Q: Which surface of the target, the transcriptional regulator MraZ from Clostridium beijerinckii, does this 66-residue minibinder cover?

Target: MFIGEYQHALDPKNRIIVPAKLRDGLGNKFVITKGLDGCLYAYPLDEWRILEDKLKTLPLTNKDARSFVRFFFSGACEVELDKQGRGLIPQNLKEYAGIEKDIVSIGVLSRVEIWSKEKWSEYNESNIDFDSIAEKMNDLGI

Starting binder: SPTEAVKDLIADNYAVLWRIKEASEKNGVSPGVLRRFLVFIEEMAAKGYSSEEVRRVMERFLRKIQ

Computed backbone of the complex, before any changes:
Amino acid sequence: MFIGEYQHALDPKNRIIVPAKLRDGLGNKFVITKGLDGCLYAYPLDEWRILEDKLKTLPLTNKDARSFVRFFFSGACEVELDKQGRGLIPQNLKEYAGIEKDIVSIGVLSRVEIWSKEKWSEYNESNIDFDSIAEKMNDLGI
Amino acid sequence: SPTEAVKDLIADNYAVLWRIKEASEKNGVSPGVLRRFLVFIEEMAAKGYSSEEVRRVMERFLRKIQ
Repeated sequence: MFIGEYQHALDPKNRIIVPAKLRDGLGNKFVITKGLDGCLYAYPLDEWRILEDKLKTLPLTNKDARSFVRFFFSGACEVELDKQGRGLIPQNLKEYAGIEKDIVSIGVLSRVEIWSKEKWSEYNESNIDFDSIAEKMNDLGI
Repeated sequence: SPTEAVKDLIADNYAVLWRIKEASEKNGVSPGVLRRFLVFIEEMAAKGYSSEEVRRVMERFLRKIQ
């Protein structure tokens, strides 16, 4: 499982240096794709293959299901780390996530999230938004 | 395992996840609120809630943001 928040940056060649604590779990090869919430999701290859197999075998009779699969797989890219733990983030994924240089990588159970630091700071600070979500979840008996 | 439960959540509910993403964008729900919700349902799945229980939560959230 992935945990923790790690502030770092892309190098001048648009490579992420994967934090050491996340590197063991991700391995030297992993997949990044678009997150539903405007970040990038990174999955270890074995976790990705399991998810891919689950999604490929489901009937795609629903338009929303087809749209999700197209979104999630069309953005997917395998990343291989060099000996210094650096991997290239494709330009289309950088643009999707609004990443220029400064990034935050976050361990979230089964995946790593990669955020623009600017977006992370903006979205993570609002207590009003969080309290609203918590109230709604409590109202649902969770 | 918790990671298997999260993958099952996605596989069982990707159409609803897409609807939540689209409705969030159309109705100006901040990415931070959406992220917190996604983390919450993934934690539910990791704690052993069924896909049906999680889907009810997702459908309630969808109704609230539309």

A: Binder helix 1 lies across the target's hydrophobic Leu36, Leu51, Phe68 and Phe71, bordered by charged Glu47, Lys54 and Asp64. Helix 2 meets target Asp37 and Trp115 and, with helix 3, covers Ile133, Met137 and Ile142. Every structure and change in binding here is computed, not measured.

Q: With Thr3Arg/Tyr14Ala/Arg35Ser, does the binder hold the target any differently?

A: Yes, it is predicted to hold on better, and it becomes the template for further mutations. Arg3 adds a salt bridge to target Glu47. Ala14 keeps only target Phe68 of the tyrosine's partners. Ser35 trades a salt bridge with target Glu113 for a hydrogen bond to Asp37. Any of the three could account for the gain.

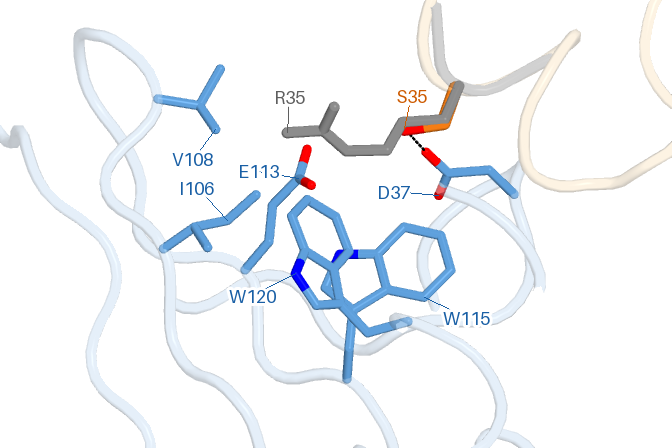
Arg35Ser near target Asp37, Glu113 and Trp115, with the old side chain gray, the new one orange and target residues blue. Only one of the repeated predictions is pictured each time, with dashes for its possible hydrogen bonds; the text counts only contacts that most of the models share.

Q: Is Asp8Tyr/Leu17Ile/Glu22Lys a worse binder than the template?

A: Yes, predicted binding is worse, so the template stays. Tyr8 rests against target Ile50 and Lys54 but cannot form the aspartate's salt bridge. Ile17 keeps target Leu36 and loses Phe68, while binder Arg3 and Glu4 also lose their salt bridges. Lys22 removes a like charge near target Asp64, apparently without compensating.

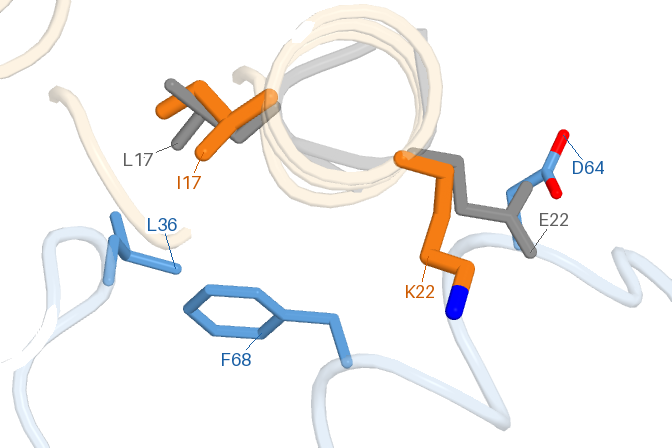
Leu17Ile and Glu22Lys with target Leu36, Asp64 and Phe68.

Q: Does Arg3Ser/Lys7Pro/Phe37Leu disrupt association with the target?

A: Yes, modelled association weakens, and the variant is dropped. Positions 3 and 7 both lose salt bridges to target Glu47, and Leu37 only grazes target Phe130 and Met137, where phenylalanine sits snugly. Proline may also strain helix 1, since it lacks a backbone hydrogen-bond donor.

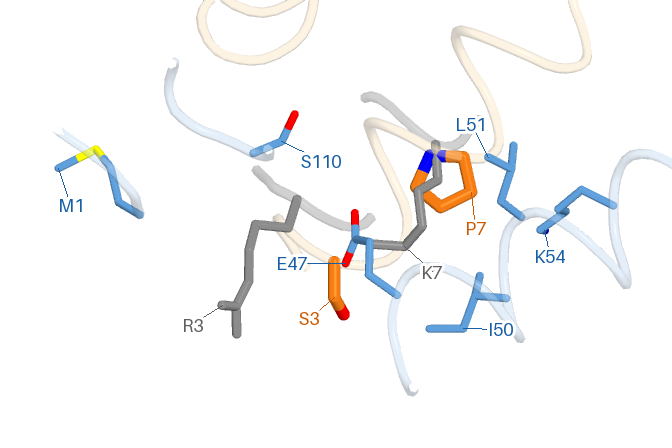
Lys7Pro and Arg3Ser with target Glu47, Ile50, Leu51 and Ser110.

Q: If we swap in Lys7Phe alone, does the hold change?

A: Yes, the predicted hold is slightly better, making this the template. The ring gives up the salt bridge but still touches target Glu47, Ile50, Leu51 and Lys54, and adds Tyr43. This largely nonpolar patch seems to suit an aromatic ring a little more than a charge.

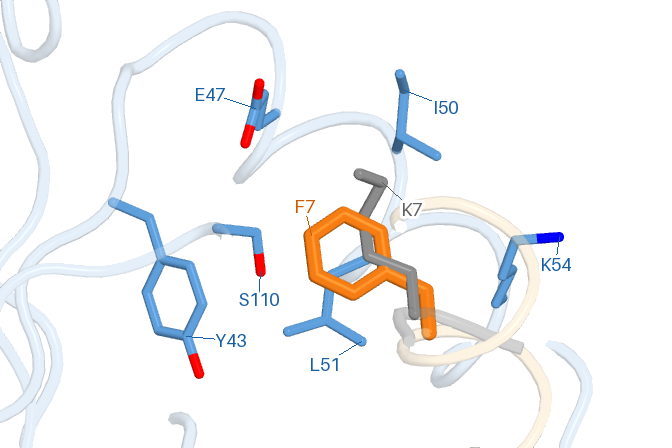
Lys7Phe among target Tyr43, Glu47, Ile50, Leu51 and Lys54.

Q: Is binding worse after Arg36Lys/Ile41Leu/Arg56Glu?

A: No, it is computed to be about the same, so the template stands. Position 36 shifts from target Asn127 to Asp129, Phe130 and Ile133. Positions 41 and 56 have no lasting target contact before or after, and binder Arg19 loses its salt bridge to target Asp64.

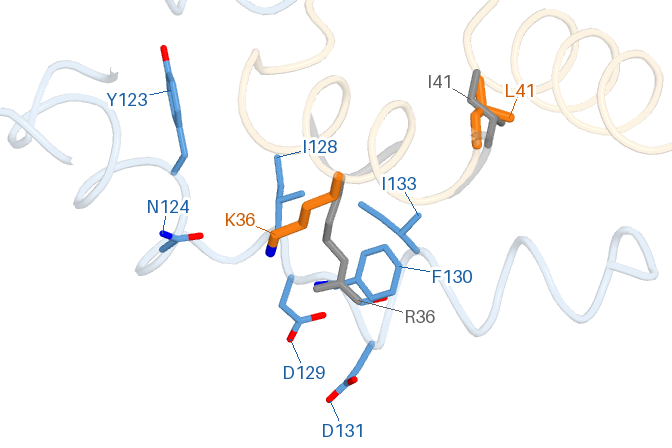
Arg36Lys and Ile41Leu with target Asp129, Phe130 and Ile133.

Q: Does Ser35Lys disrupt association?

A: No, predicted association is essentially unaffected, and serine stays. Lysine exchanges the hydrogen bond to target Asp37 for a salt bridge to Glu113, but also approaches the target's positive Arg111. These effects may cancel.

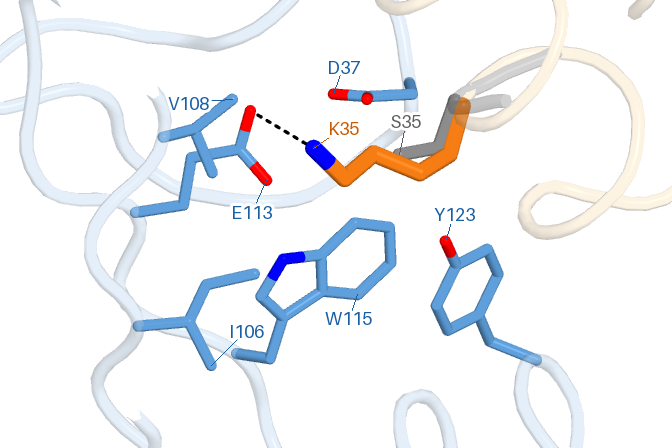
Ser35Lys beside target Asp37, Glu113, Trp115 and Tyr123.

Q: Does the Ala15Pro variant hold on any differently?

A: Not really; the modelled hold is much as before, and alanine stays. Proline keeps target Asp64 and Ala65 and adds Asn62. Its compact ring seems tolerated here, despite its usual cost in a helix.

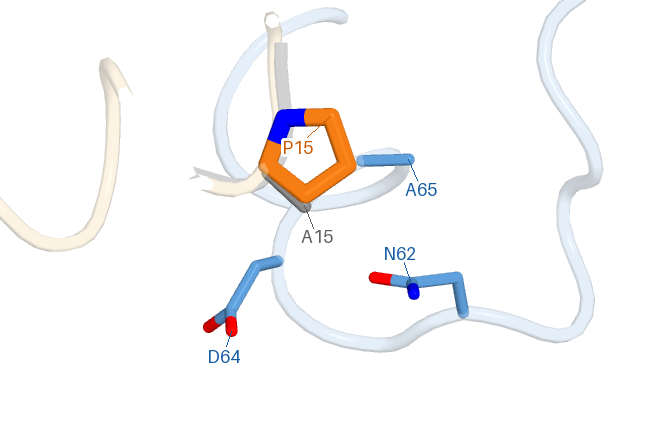
Ala15Pro beside target Asn62, Asp64 and Ala65.

Q: Is Ala15Leu a worse binder than the template?

A: Yes, it is predicted to bind worse and is set aside. Leucine touches the same target residues as proline, but binder Ile10 and Leu17 lose target Phe68, and binder Arg19 stops resting on target Asp64. The larger side chain may nudge helix 1 off its hydrophobic seat.

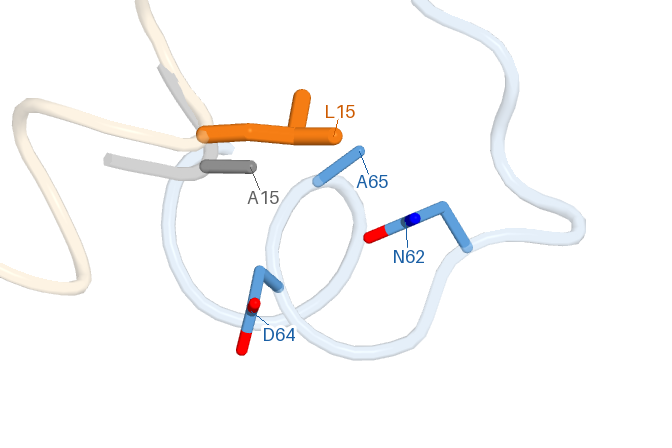
Ala15Leu beside target Asn62, Asp64 and Ala65.

Q: Does Val16Ala/Leu17Phe/Lys21Leu disrupt association?

A: Yes, severely in the prediction, so the template is unchanged. The variant cannot be placed reliably, leaving no new contacts to interpret. In the template, Val16 has no steady partner, Leu17 touches target Leu36 and Phe68, and Lys21 touches target Leu36 and Phe71. A ring at 17 might crowd that patch, though its effect is not isolated.

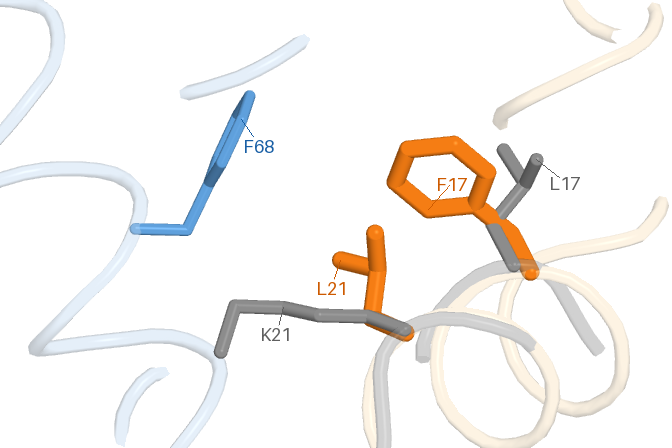
Lys21Leu and Leu17Phe with target Phe68, the old binder laid onto the new pose.

Q: With Lys21Met/Arg36Lys/Ala46Arg, is the hold any different?

A: Not really; the computed hold is similar, and none of these is kept. Met21 retains target Leu36 and Phe71 and adds Phe68, suggesting that a long, flexible chain serves with or without a charge. Lys36 moves to target Phe130 and Arg46 reaches target Leu109, with no net benefit.

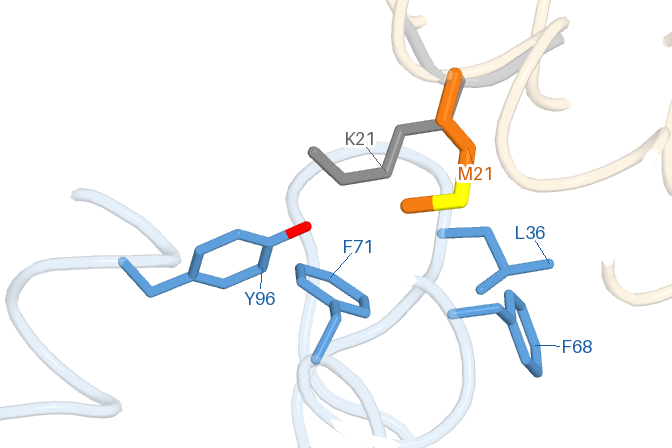
Lys21Met with target Leu36, Phe68 and Phe71.

Q: Is binding worse after Arg3Asp/Ala15Gly/Trp18Gly?

A: Yes, it is predicted to be far worse, and the template stays. No trustworthy bound arrangement emerges, so only the old contacts offer clues. Gly18 removes a ring spanning target Asp64, Ser67, Phe68 and Phe71, and Asp3 reverses the charge that pairs with target Glu47. Two glycines could also loosen the helix.

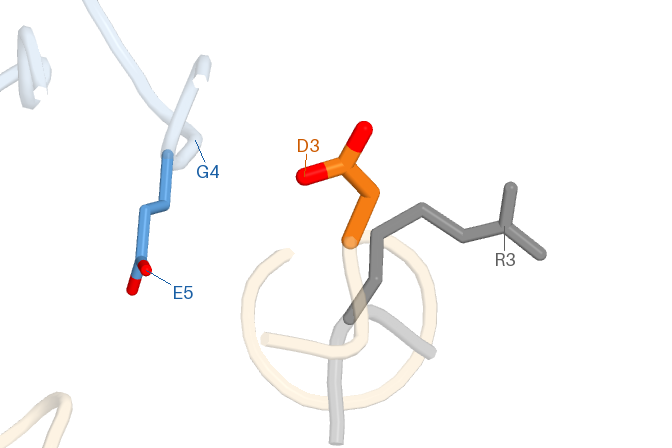
Arg3Asp with target Gly4 and Glu5, the old binder laid onto the new pose.

Q: Does Ala14Phe/Glu22Lys/Arg36Lys disrupt association?

A: Yes, modelled association is far weaker, and the variant is discarded. Phe14 reaches beyond target Phe68 to Leu55, Leu58, Leu60, Ala65 and Val69. Lys36 hydrogen-bonds to the backbone of target Ile128, and Lys22 has no steady partner. Those contacts do not explain the drop. Binder Ala11 and Leu17 do lose target Lys54 and Phe68, respectively, so the ring may displace helix 1. Glu22Lys is also suspect, now appearing in two weaker variants.

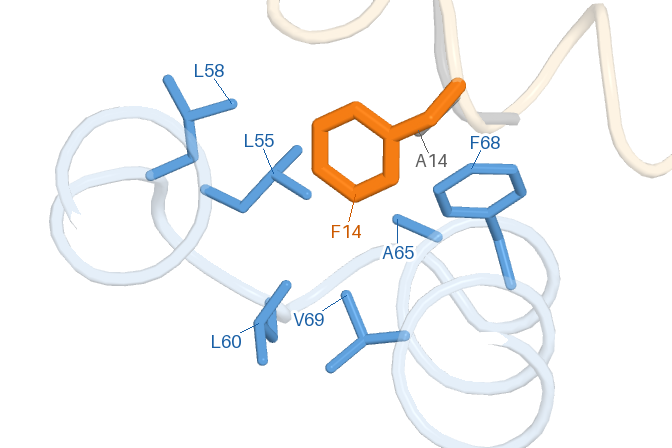
Ala14Phe among target Leu55, Leu58, Leu60, Ala65, Phe68 and Val69.

Q: If we swap in Leu9Ser/Ile41Leu/Lys47Glu, does the binder hold on differently?

A: Yes, it is expected to hold on better, and it becomes the template. None of these positions steadily touches the target before or after, so the effect is presumably indirect, and its source is unclear. Along helix 2, Arg36 gains target Phe130, Glu42 hydrogen-bonds to target Ser110, and Glu43 meets target Leu109.

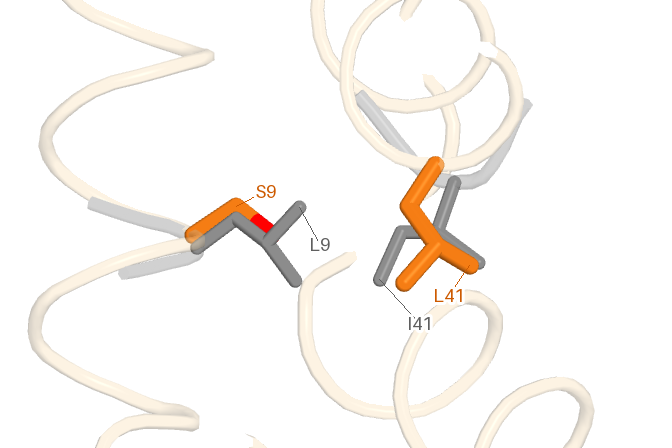
Leu9Ser and Ile41Leu, with no target residue close enough to draw.

Q: Is Arg3Thr/Ala14Val/Glu43Met worse than that template?

A: No, predicted binding is about the same, and the template remains. Thr3 touches target Glu47 without a salt bridge, Val14 adds target Leu58 and Ala65, and Met43 keeps target Leu109. Binder Ile10 loses target Leu51 and Phe68, so gains and losses may balance.

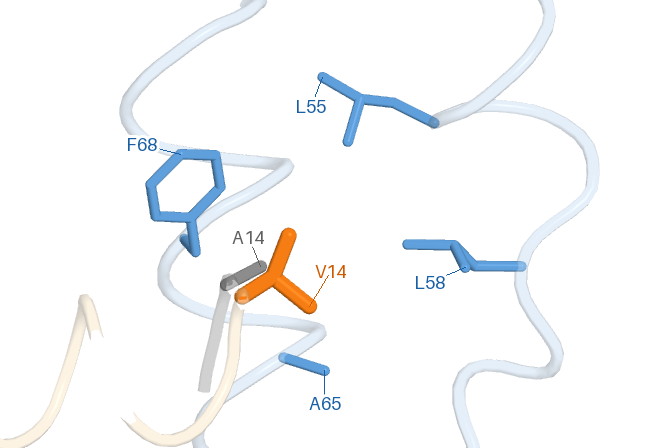
Ala14Val with target Leu55, Leu58, Ala65 and Phe68.

Q: Does Ser9Gly/Leu17Arg/Phe40Tyr disrupt association?

A: Yes, computed association is far weaker, so it is not kept. The binder sits differently: position 17 leaves target Leu36 and Phe68 for a salt bridge with Asp131, and position 40 leaves target Met137 for the stretch from Val108 to Arg111. Gly9 has no steady partner. A charge facing the hydrophobic patch plausibly drives the move, though the other mutations may contribute.

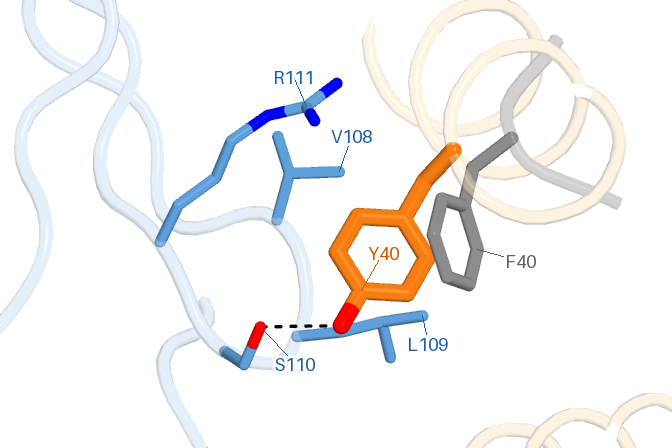
Phe40Tyr with target Val108, Leu109, Ser110 and Arg111, the old binder laid onto the new pose.

Q: Which design is best overall?

A: The one carrying Thr3Arg/Lys7Phe/Leu9Ser/Tyr14Ala/Arg35Ser/Ile41Leu/Lys47Glu. It is predicted to bind far better than the start, with a confidently modelled interface.

Its sequence: SPREAVFDSIADNAAVLWRIKEASEKNGVSPGVLSRFLVFLEEMAAEGYSSEEVRRVMERFLRKIQ

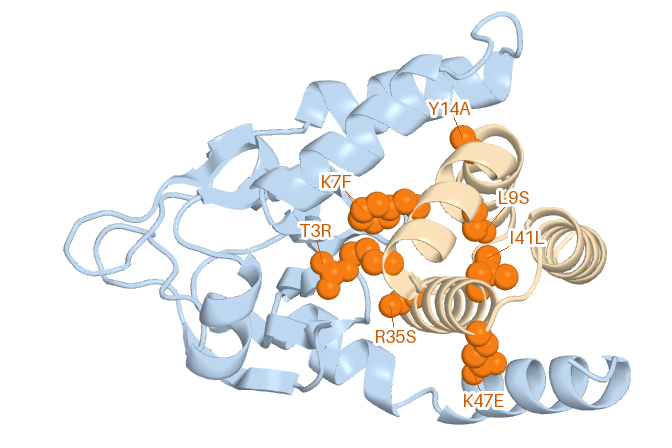
The whole final complex, with the target pale blue, the binder pale orange and side chains that differ from the start as orange spheres.

Q: What does this target want from a binder?

A: The predictions favor a nonpolar face on helix 1, with Phe7 and Ile10 around target Leu51, and Leu17, Trp18 and a long chain at 21 over target Leu36, Phe68 and Phe71. They favor compact residues between these: alanine or valine at 14, alanine or proline at 15. At the rim, binder Arg3 pairs with target Glu47, though it seems replaceable, and binder Glu4 and Asp8 pair with target Lys54.

On helix 2, serine or lysine at 35 suits the target's acidic Asp37 or Glu113, and Glu42 pairs with target Arg111. Nonpolar binder Phe40, Met44 and Val57 cover target Met137 and Ile142.

The predictions disfavor leucine at 15. On the weaker evidence of combined mutations, they also disfavor proline at 7, an aromatic ring at 14, a ring or charge at 17, losing Trp18, and lysine at 22. Keeping helix 1 seated appears to matter more than adding contacts.